# An antibody Fv against a Pseudomonas CSD domain-containing protein

This site on the CSD domain-containing protein from Pseudomonas posed a mixed chemical problem. A binder had to accommodate a loop crowded with acidic side chains while covering neighbouring strands that displayed aromatic rings, lysines and small polar groups.

Target sequence: MAEQSGKVKSMNTDLHFGWIEFEPESEEEDDQLQFELIANSGIAVGSEVTFTKVLDPNKSGKFKATAVRLCLKS

Starting Fv: VH: QVQLVQSGAEVKKPGASVKVSCKASGYTFTGYFINWVRQAPGQGLEWMGDINFESGYAQYDKKFQGRVTMTRDTSISTAYMELSRLRSDDTAVYYCARSDFDMDGYSFFDVWGQGTTVTVSS VL: DIQMTQSPSFLSASVGDRVTITCRASQGIAKRLAWYQQKPEKAPKRLIYAADNLDSGVPSRFSGSGSGTEFTLTISSLQPEDFATYYCQQDRRGRITFGQGTKLEIK

All structures and outcomes were computed, and none was confirmed by experiment. Binder residues carry H: or L: for the heavy or light chain, and target residues have no prefix. Numbering is sequential along each chain and follows no antibody scheme.

## CDR-L3 and the acidic loop

The first design carried L:R92K. In CDR-L3, L:Arg92 had hydrogen-bonded to the backbone of Glu27 and Glu29 and rested against Glu27 and Asp31. The variant's predicted affinity sank below that of the start, which remained the running best. No reliable pose emerged, but lysine may have been unable to reproduce the spread of hydrogen bonds offered by arginine's guanidinium group.

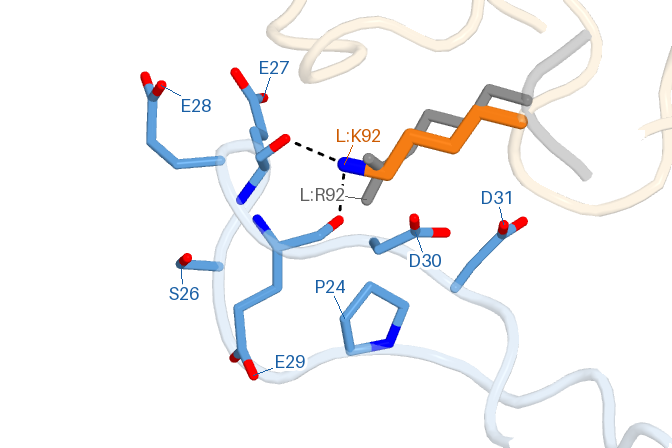
L:R92K beside the loop from Pro24 to Asp31, with the old side chain gray, the new one orange and target residues blue. Throughout, dashed lines are the polar contacts of just the one model drawn; the text goes by what most predictions agree on, which may be fewer bonds.

L:G94Y replaced a CDR-L3 glycine that had only grazed Lys9, Glu21 and Gln32. With it applied, modelled binding was reduced. The complex could not be placed with confidence, so crowding by the ring was only a possible explanation.

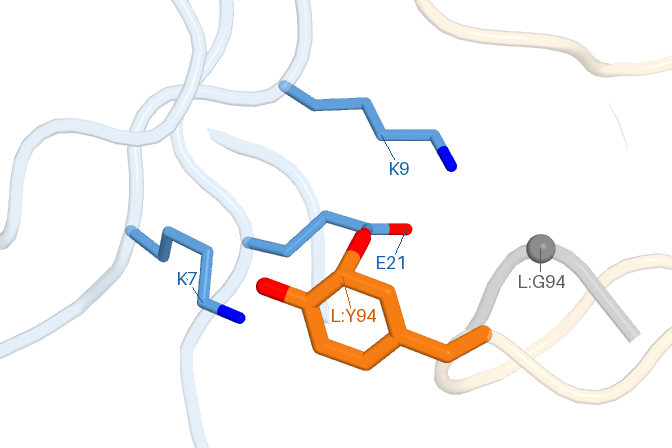
L:G94Y with Lys7, Lys9 and Glu21.

## The strand face and its neighbouring loop

H:F101Y added a hydroxyl to a CDR-H3 ring that had lain against Ser10 and Trp19. The mutant was expected to bind more avidly than the running best, and the change was carried forward. Tyrosine kept those contacts, also met Lys9 and Gln32, and hydrogen-bonded to Gln32, while H:Ser55 settled against Val45. The hydroxyl probably supplied a polar anchor without sacrificing aromatic packing.

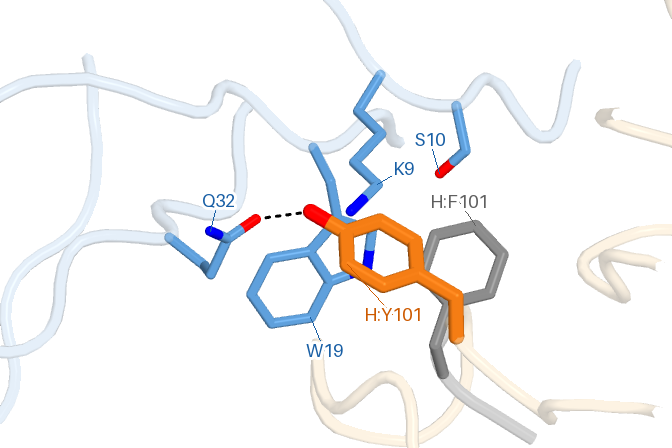
H:F101Y with Lys9, Ser10, Trp19 and Gln32.

The next design combined H:E54M with L:R92M. H:Glu54 in CDR-H2 had brushed Met11, while L:Arg92 had held the acidic loop's backbone. In this variant, the computed bond with the target was far weaker than in the running best, and no dependable pose was obtained. Methionine's lack of side-chain hydrogen-bond donors plausibly mattered at L:92, although neither change was tested alone.

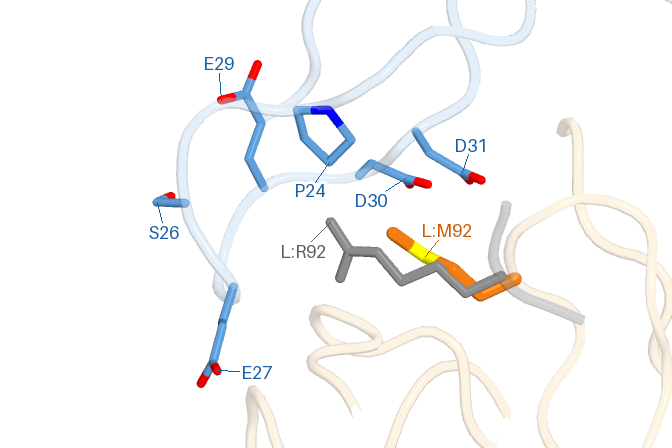
L:R92M with Ser26, Glu27, Glu29 and Asp31.

L:R93L removed a CDR-L3 arginine that had formed a salt bridge with Glu23 and used its backbone to hydrogen-bond to Asp31. The variant's predicted affinity rose, making it the running best. Leucine kept the backbone bond and packed against Glu23 and Asp31, although L:Arg32 stopped packing against Asp30. Covering the carbon portions of these acidic residues seemed to be worth more than the charge pair.

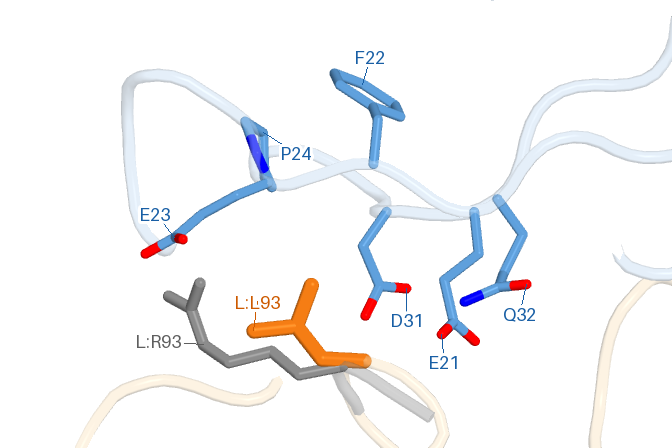
L:R93L with Glu21, Glu23, Pro24 and Asp31.

H:D102W altered a CDR-H3 aspartate that had hydrogen-bonded to Ser10, touched Phe17 and bonded through its backbone to Trp19. With the change applied, binding was predicted to be reduced. Tryptophan retained the Phe17 and Trp19 contacts, and H:Tyr57 gained a hydrogen bond to Lys7, but the Ser10 bond disappeared. A small hydrogen-bond acceptor probably suited this spot better than a large ring.

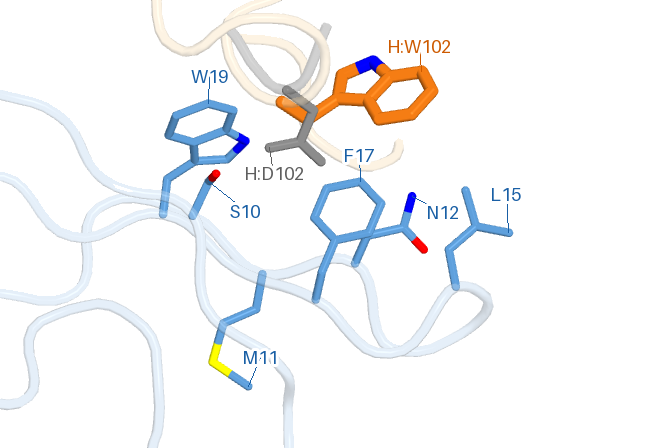
H:D102W with Ser10, Asn12, Phe17 and Trp19.

H:Y101M replaced the tyrosine that had contacted Lys9, Ser10 and Trp19 and hydrogen-bonded to Gln32. The mutant was expected to bind far less avidly than the running best. Methionine still reached Lys9, Trp19 and Gln32 and added a backbone bond to Trp19. However, the Ser10 packing and Gln32 hydrogen bond were lost, as was the bond from H:Asp102 to Ser10. Gains elsewhere, including a salt bridge from H:Asp50 to Lys9, apparently could not make up for a rigid ring with a polar tip.

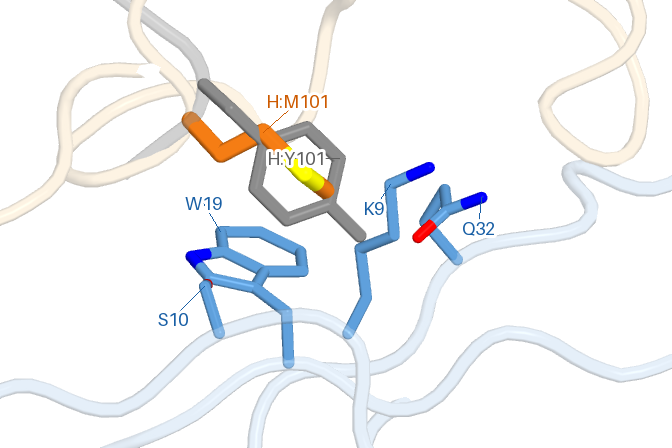
H:Y101M with Lys9, Ser10, Trp19 and Gln32.

## The rim of the interface

H:T30N changed a CDR-H1 threonine that had leaned on Asn12. In this variant, the modelled bond with the target was about as strong as in the running best, and the change was not kept. Asparagine found no lasting partner, suggesting that the Asn12 contact contributed little.

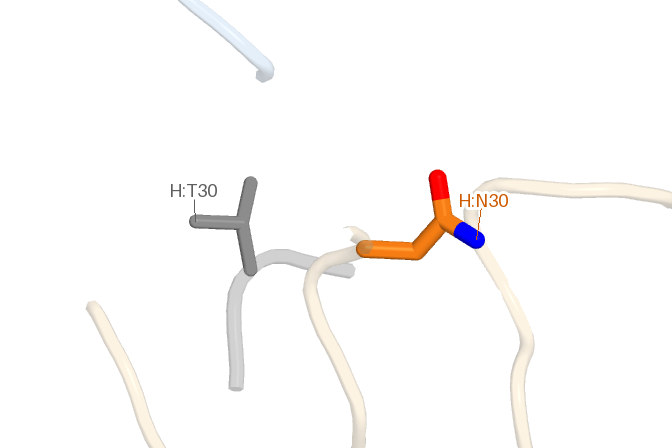
H:T30N with the old binder laid onto the new pose and no target residue near enough to draw.

H:F29S and L:A30V came together, in CDR-H1 and CDR-L1 respectively. H:Phe29 had made no persistent target contact, and L:Ala30 had skimmed Glu27 and Glu28. The variant's predicted affinity climbed above the running best, and both changes were carried forward. Serine also stayed off the target, while valine's light contact extended to Glu29 and Asp30. L:Arg32 gained packing against Gln32, and L:Arg92 lost its bond to the Glu27 backbone. These shifts did not clearly explain the gain, and neither change could be credited alone.

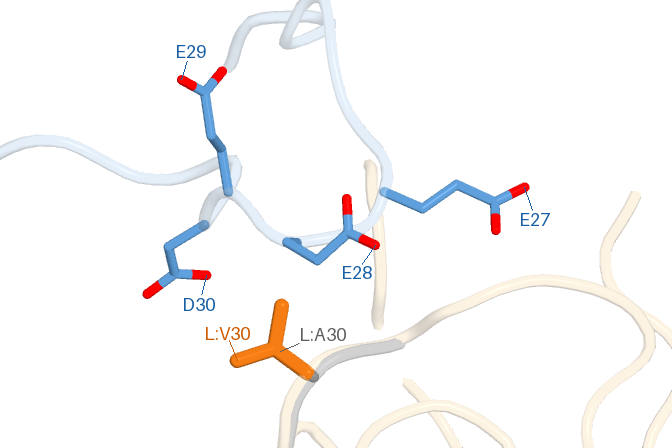
L:A30V with Glu27, Glu28, Glu29 and Asp30.

H:E54Q neutralized the CDR-H2 glutamate at the edge of Met11. With it applied, computed binding was roughly maintained, and the running best stood. Glutamine touched Met11 and Thr13 only faintly, so charge here probably mattered little.

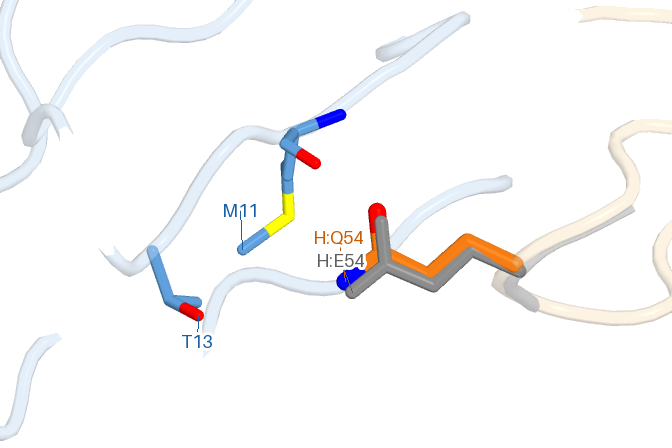
H:E54Q with Met11 and Thr13.

## CDR-L3 and CDR-H2

L:L93R restored arginine where leucine had packed against Glu23 and Asp31. The mutant was expected to bind less avidly than the running best. Arginine contacted Glu23, remade the salt bridge and kept the backbone bond to Asp31, but did not pack against that aspartate. L:Arg92 regained its Glu27 bond, while L:Arg32 left Gln32. The reversal supported the inference that leucine's fit outweighed charge pairing.

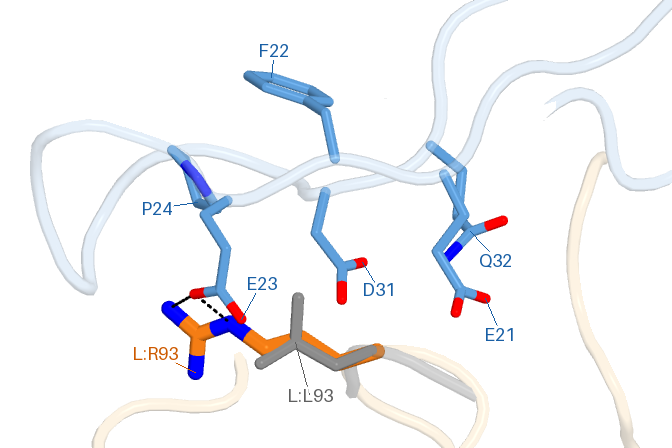
L:L93R with Glu23, Pro24, Asp31 and Gln32.

L:G94L put a side chain on the glycine, whose backbone by then hydrogen-bonded to Glu21. In this variant, the predicted bond with the target was weaker than in the running best. Leucine pressed against Lys9, Glu21 and Gln32, and H:Asp50 paired with Lys9, but the Glu21 hydrogen bond and the contact between L:Arg32 and Gln32 vanished. As with tyrosine, bulk may have prevented a close backbone approach.

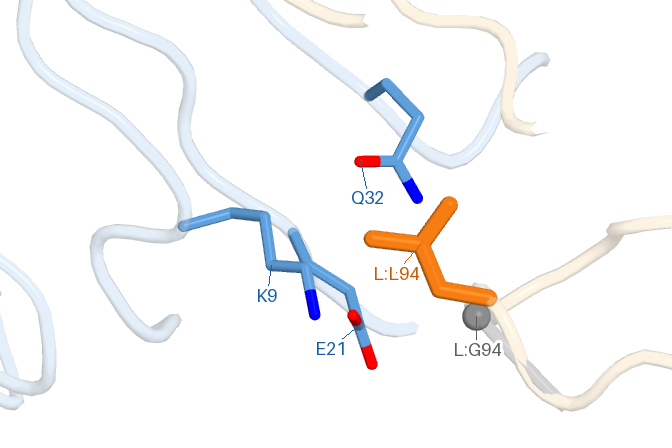
L:G94L with Lys9, Glu21 and Gln32.

H:D50P was paired with L:L93F. H:Asp50 in CDR-H2 had lacked a stable target partner, whereas L:Leu93 had covered Glu23 and Asp31. The variant's computed affinity sank far below the running best. Proline made no lasting contact, and phenylalanine kept Asp31 but traded Glu23 for Pro24. L:Arg92 shifted a hydrogen bond from the backbone of Ser26 to that of Glu27 and formed a salt bridge with Asp31. The ring may have fitted poorly, or proline may have distorted CDR-H2, but the effects could not be separated.

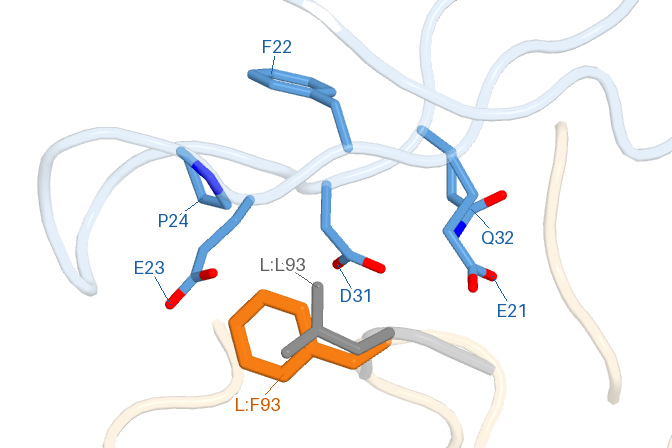
L:L93F with Glu23, Pro24 and Asp31.

H:E54D shortened the glutamate that had grazed Met11. With it applied, modelled binding was essentially maintained, and the change was not adopted. Aspartate made no consistent contact, again suggesting a peripheral position.

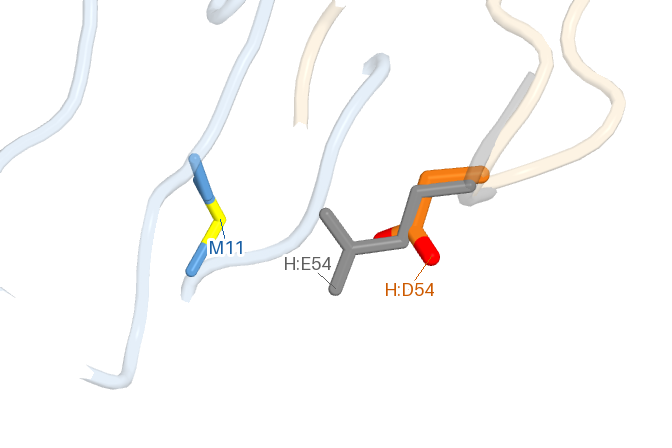
H:E54D with Met11.

## CDR-H3 and CDR-L3

H:D104G accompanied L:L93R in the next design. H:Asp104 in CDR-H3 had lightly touched Trp19, and L:Leu93 had rested on Glu23 and Asp31. The mutant was expected to bind less avidly than the running best. Glycine remained at the margin of Trp19, while arginine again gained the Glu23 salt bridge and lost the Asp31 packing. Among other shifts, H:Asp102 exchanged its bonds to Ser10 and Trp19 for one to Asn12. Because L:L93R had been unfavorable alone, the part played by H:D104G remained unclear.

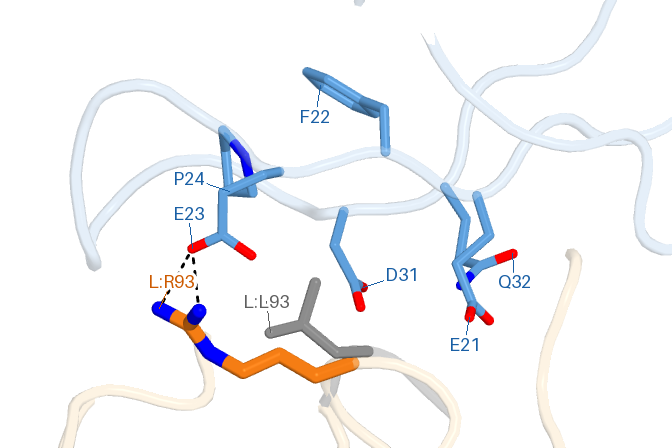
L:L93R with Glu21, Glu23, Asp31 and Gln32.

H:G105P replaced a CDR-H3 glycine in glancing contact with Trp19 and Gln32. In this variant, the predicted bond with the target was about as strong as in the running best, which was retained. Proline packed against both residues, and gains elsewhere included a backbone bond from H:Tyr101 to Trp19. However, H:Asp102 lost its Ser10 bond and Phe17 packing, and H:Asn52 released the Lys9 backbone. Gains and losses probably cancelled.

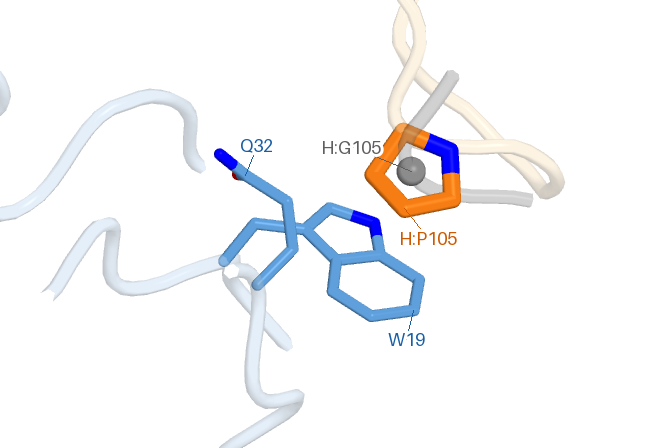
H:G105P with Trp19 and Gln32.

H:Y101Q and L:G94I changed the tyrosine spanning Lys9, Ser10, Trp19 and Gln32 and the glycine bonded to Glu21. The variant's modelled affinity fell far below the running best. Glutamine touched Lys9 and Trp19 and hydrogen-bonded to Ser10 and Gln32, while isoleucine met Glu21 without the backbone bond. H:Asn52 and H:Asp102 lost their bonds to Lys9 and Ser10, respectively. Loss of the ring and added bulk at L:94 may both have contributed, in unknown shares.

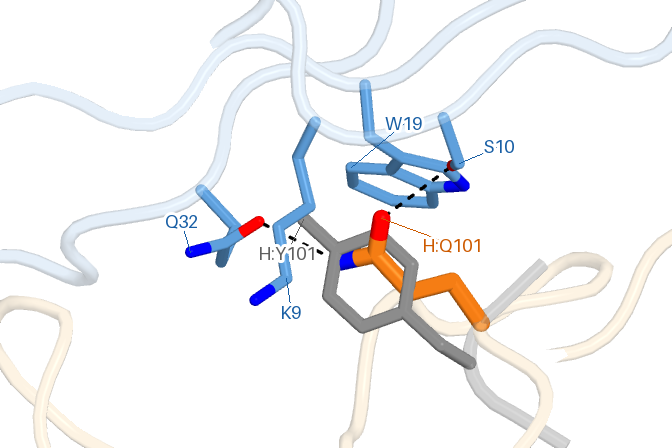
H:Y101Q with Lys9, Ser10, Trp19 and Gln32.

L:L93K put lysine in place of the leucine lying against Glu23 and Asp31. With it applied, predicted binding was reduced. Lysine formed a salt bridge with Glu23 and kept the backbone bond to Asp31, but packed against neither. L:Arg92 gained a bond to the Glu27 backbone and a salt bridge with Asp31. As with arginine, charge pairing seemed a poor substitute for leucine's packing.

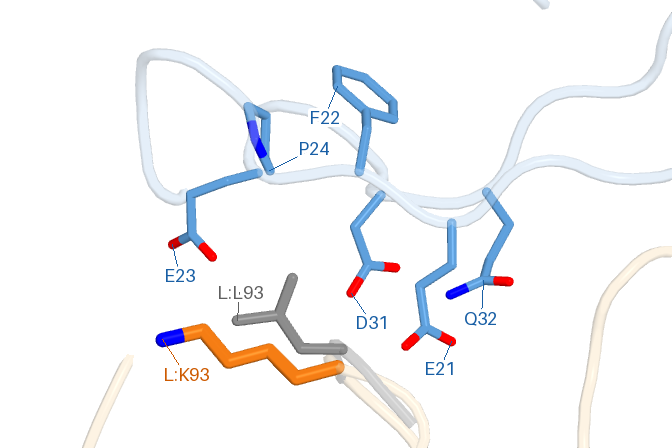
L:L93K with Glu21, Glu23, Pro24 and Asp31.

## The whole interface

The best design overall carried H:F29S, H:F101Y, L:A30V and L:R93L. It was predicted to bind far better than the start, and its interface was modelled with confidence.

Final Fv: VH: QVQLVQSGAEVKKPGASVKVSCKASGYTSTGYFINWVRQAPGQGLEWMGDINFESGYAQYDKKFQGRVTMTRDTSISTAYMELSRLRSDDTAVYYCARSDYDMDGYSFFDVWGQGTTVTVSS VL: DIQMTQSPSFLSASVGDRVTITCRASQGIVKRLAWYQQKPEKAPKRLIYAADNLDSGVPSRFSGSGSGTEFTLTISSLQPEDFATYYCQQDRLGRITFGQGTKLEIK

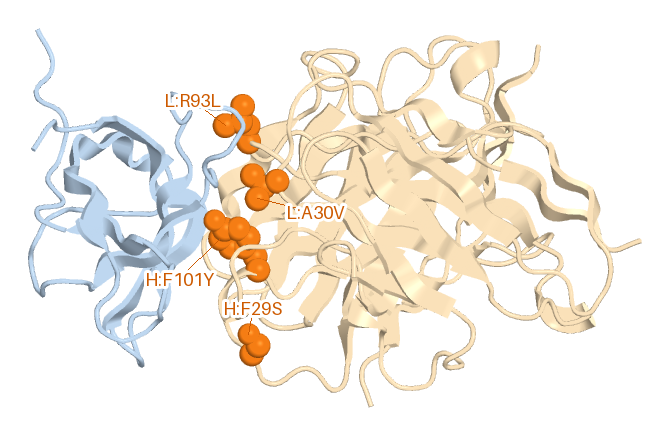
The final complex, with the target pale blue, the binder pale orange and side chains that differ from the start as orange spheres.

On the strand face, the predictions favored a ring with a polar tip at H:101, where tyrosine covered Lys9, Ser10 and Trp19 and hydrogen-bonded to Gln32. Beside it they preferred a small acceptor, H:Asp102, facing Ser10. H:Phe33, H:Asn52, H:Ser55 and H:Tyr57 extended the interface across Lys7, Lys9, Ser10 and Val45, though they were never varied.

At the acidic loop, the predictions favored arginine at L:92 to hold the target backbone, aliphatic leucine at L:93 against Glu23 and Asp31, and glycine at L:94 for a backbone bond to nearby Glu21. L:Arg32, also never varied, supplied salt bridges to Asp30 and Asp31. H:30, H:54 and H:105 tolerated the single changes tried, without benefit. The predictions argued against removing the H:101 ring, replacing L:Arg92, adding bulk at H:102 or L:94, and placing a positive charge at L:93 simply because its surroundings were acidic.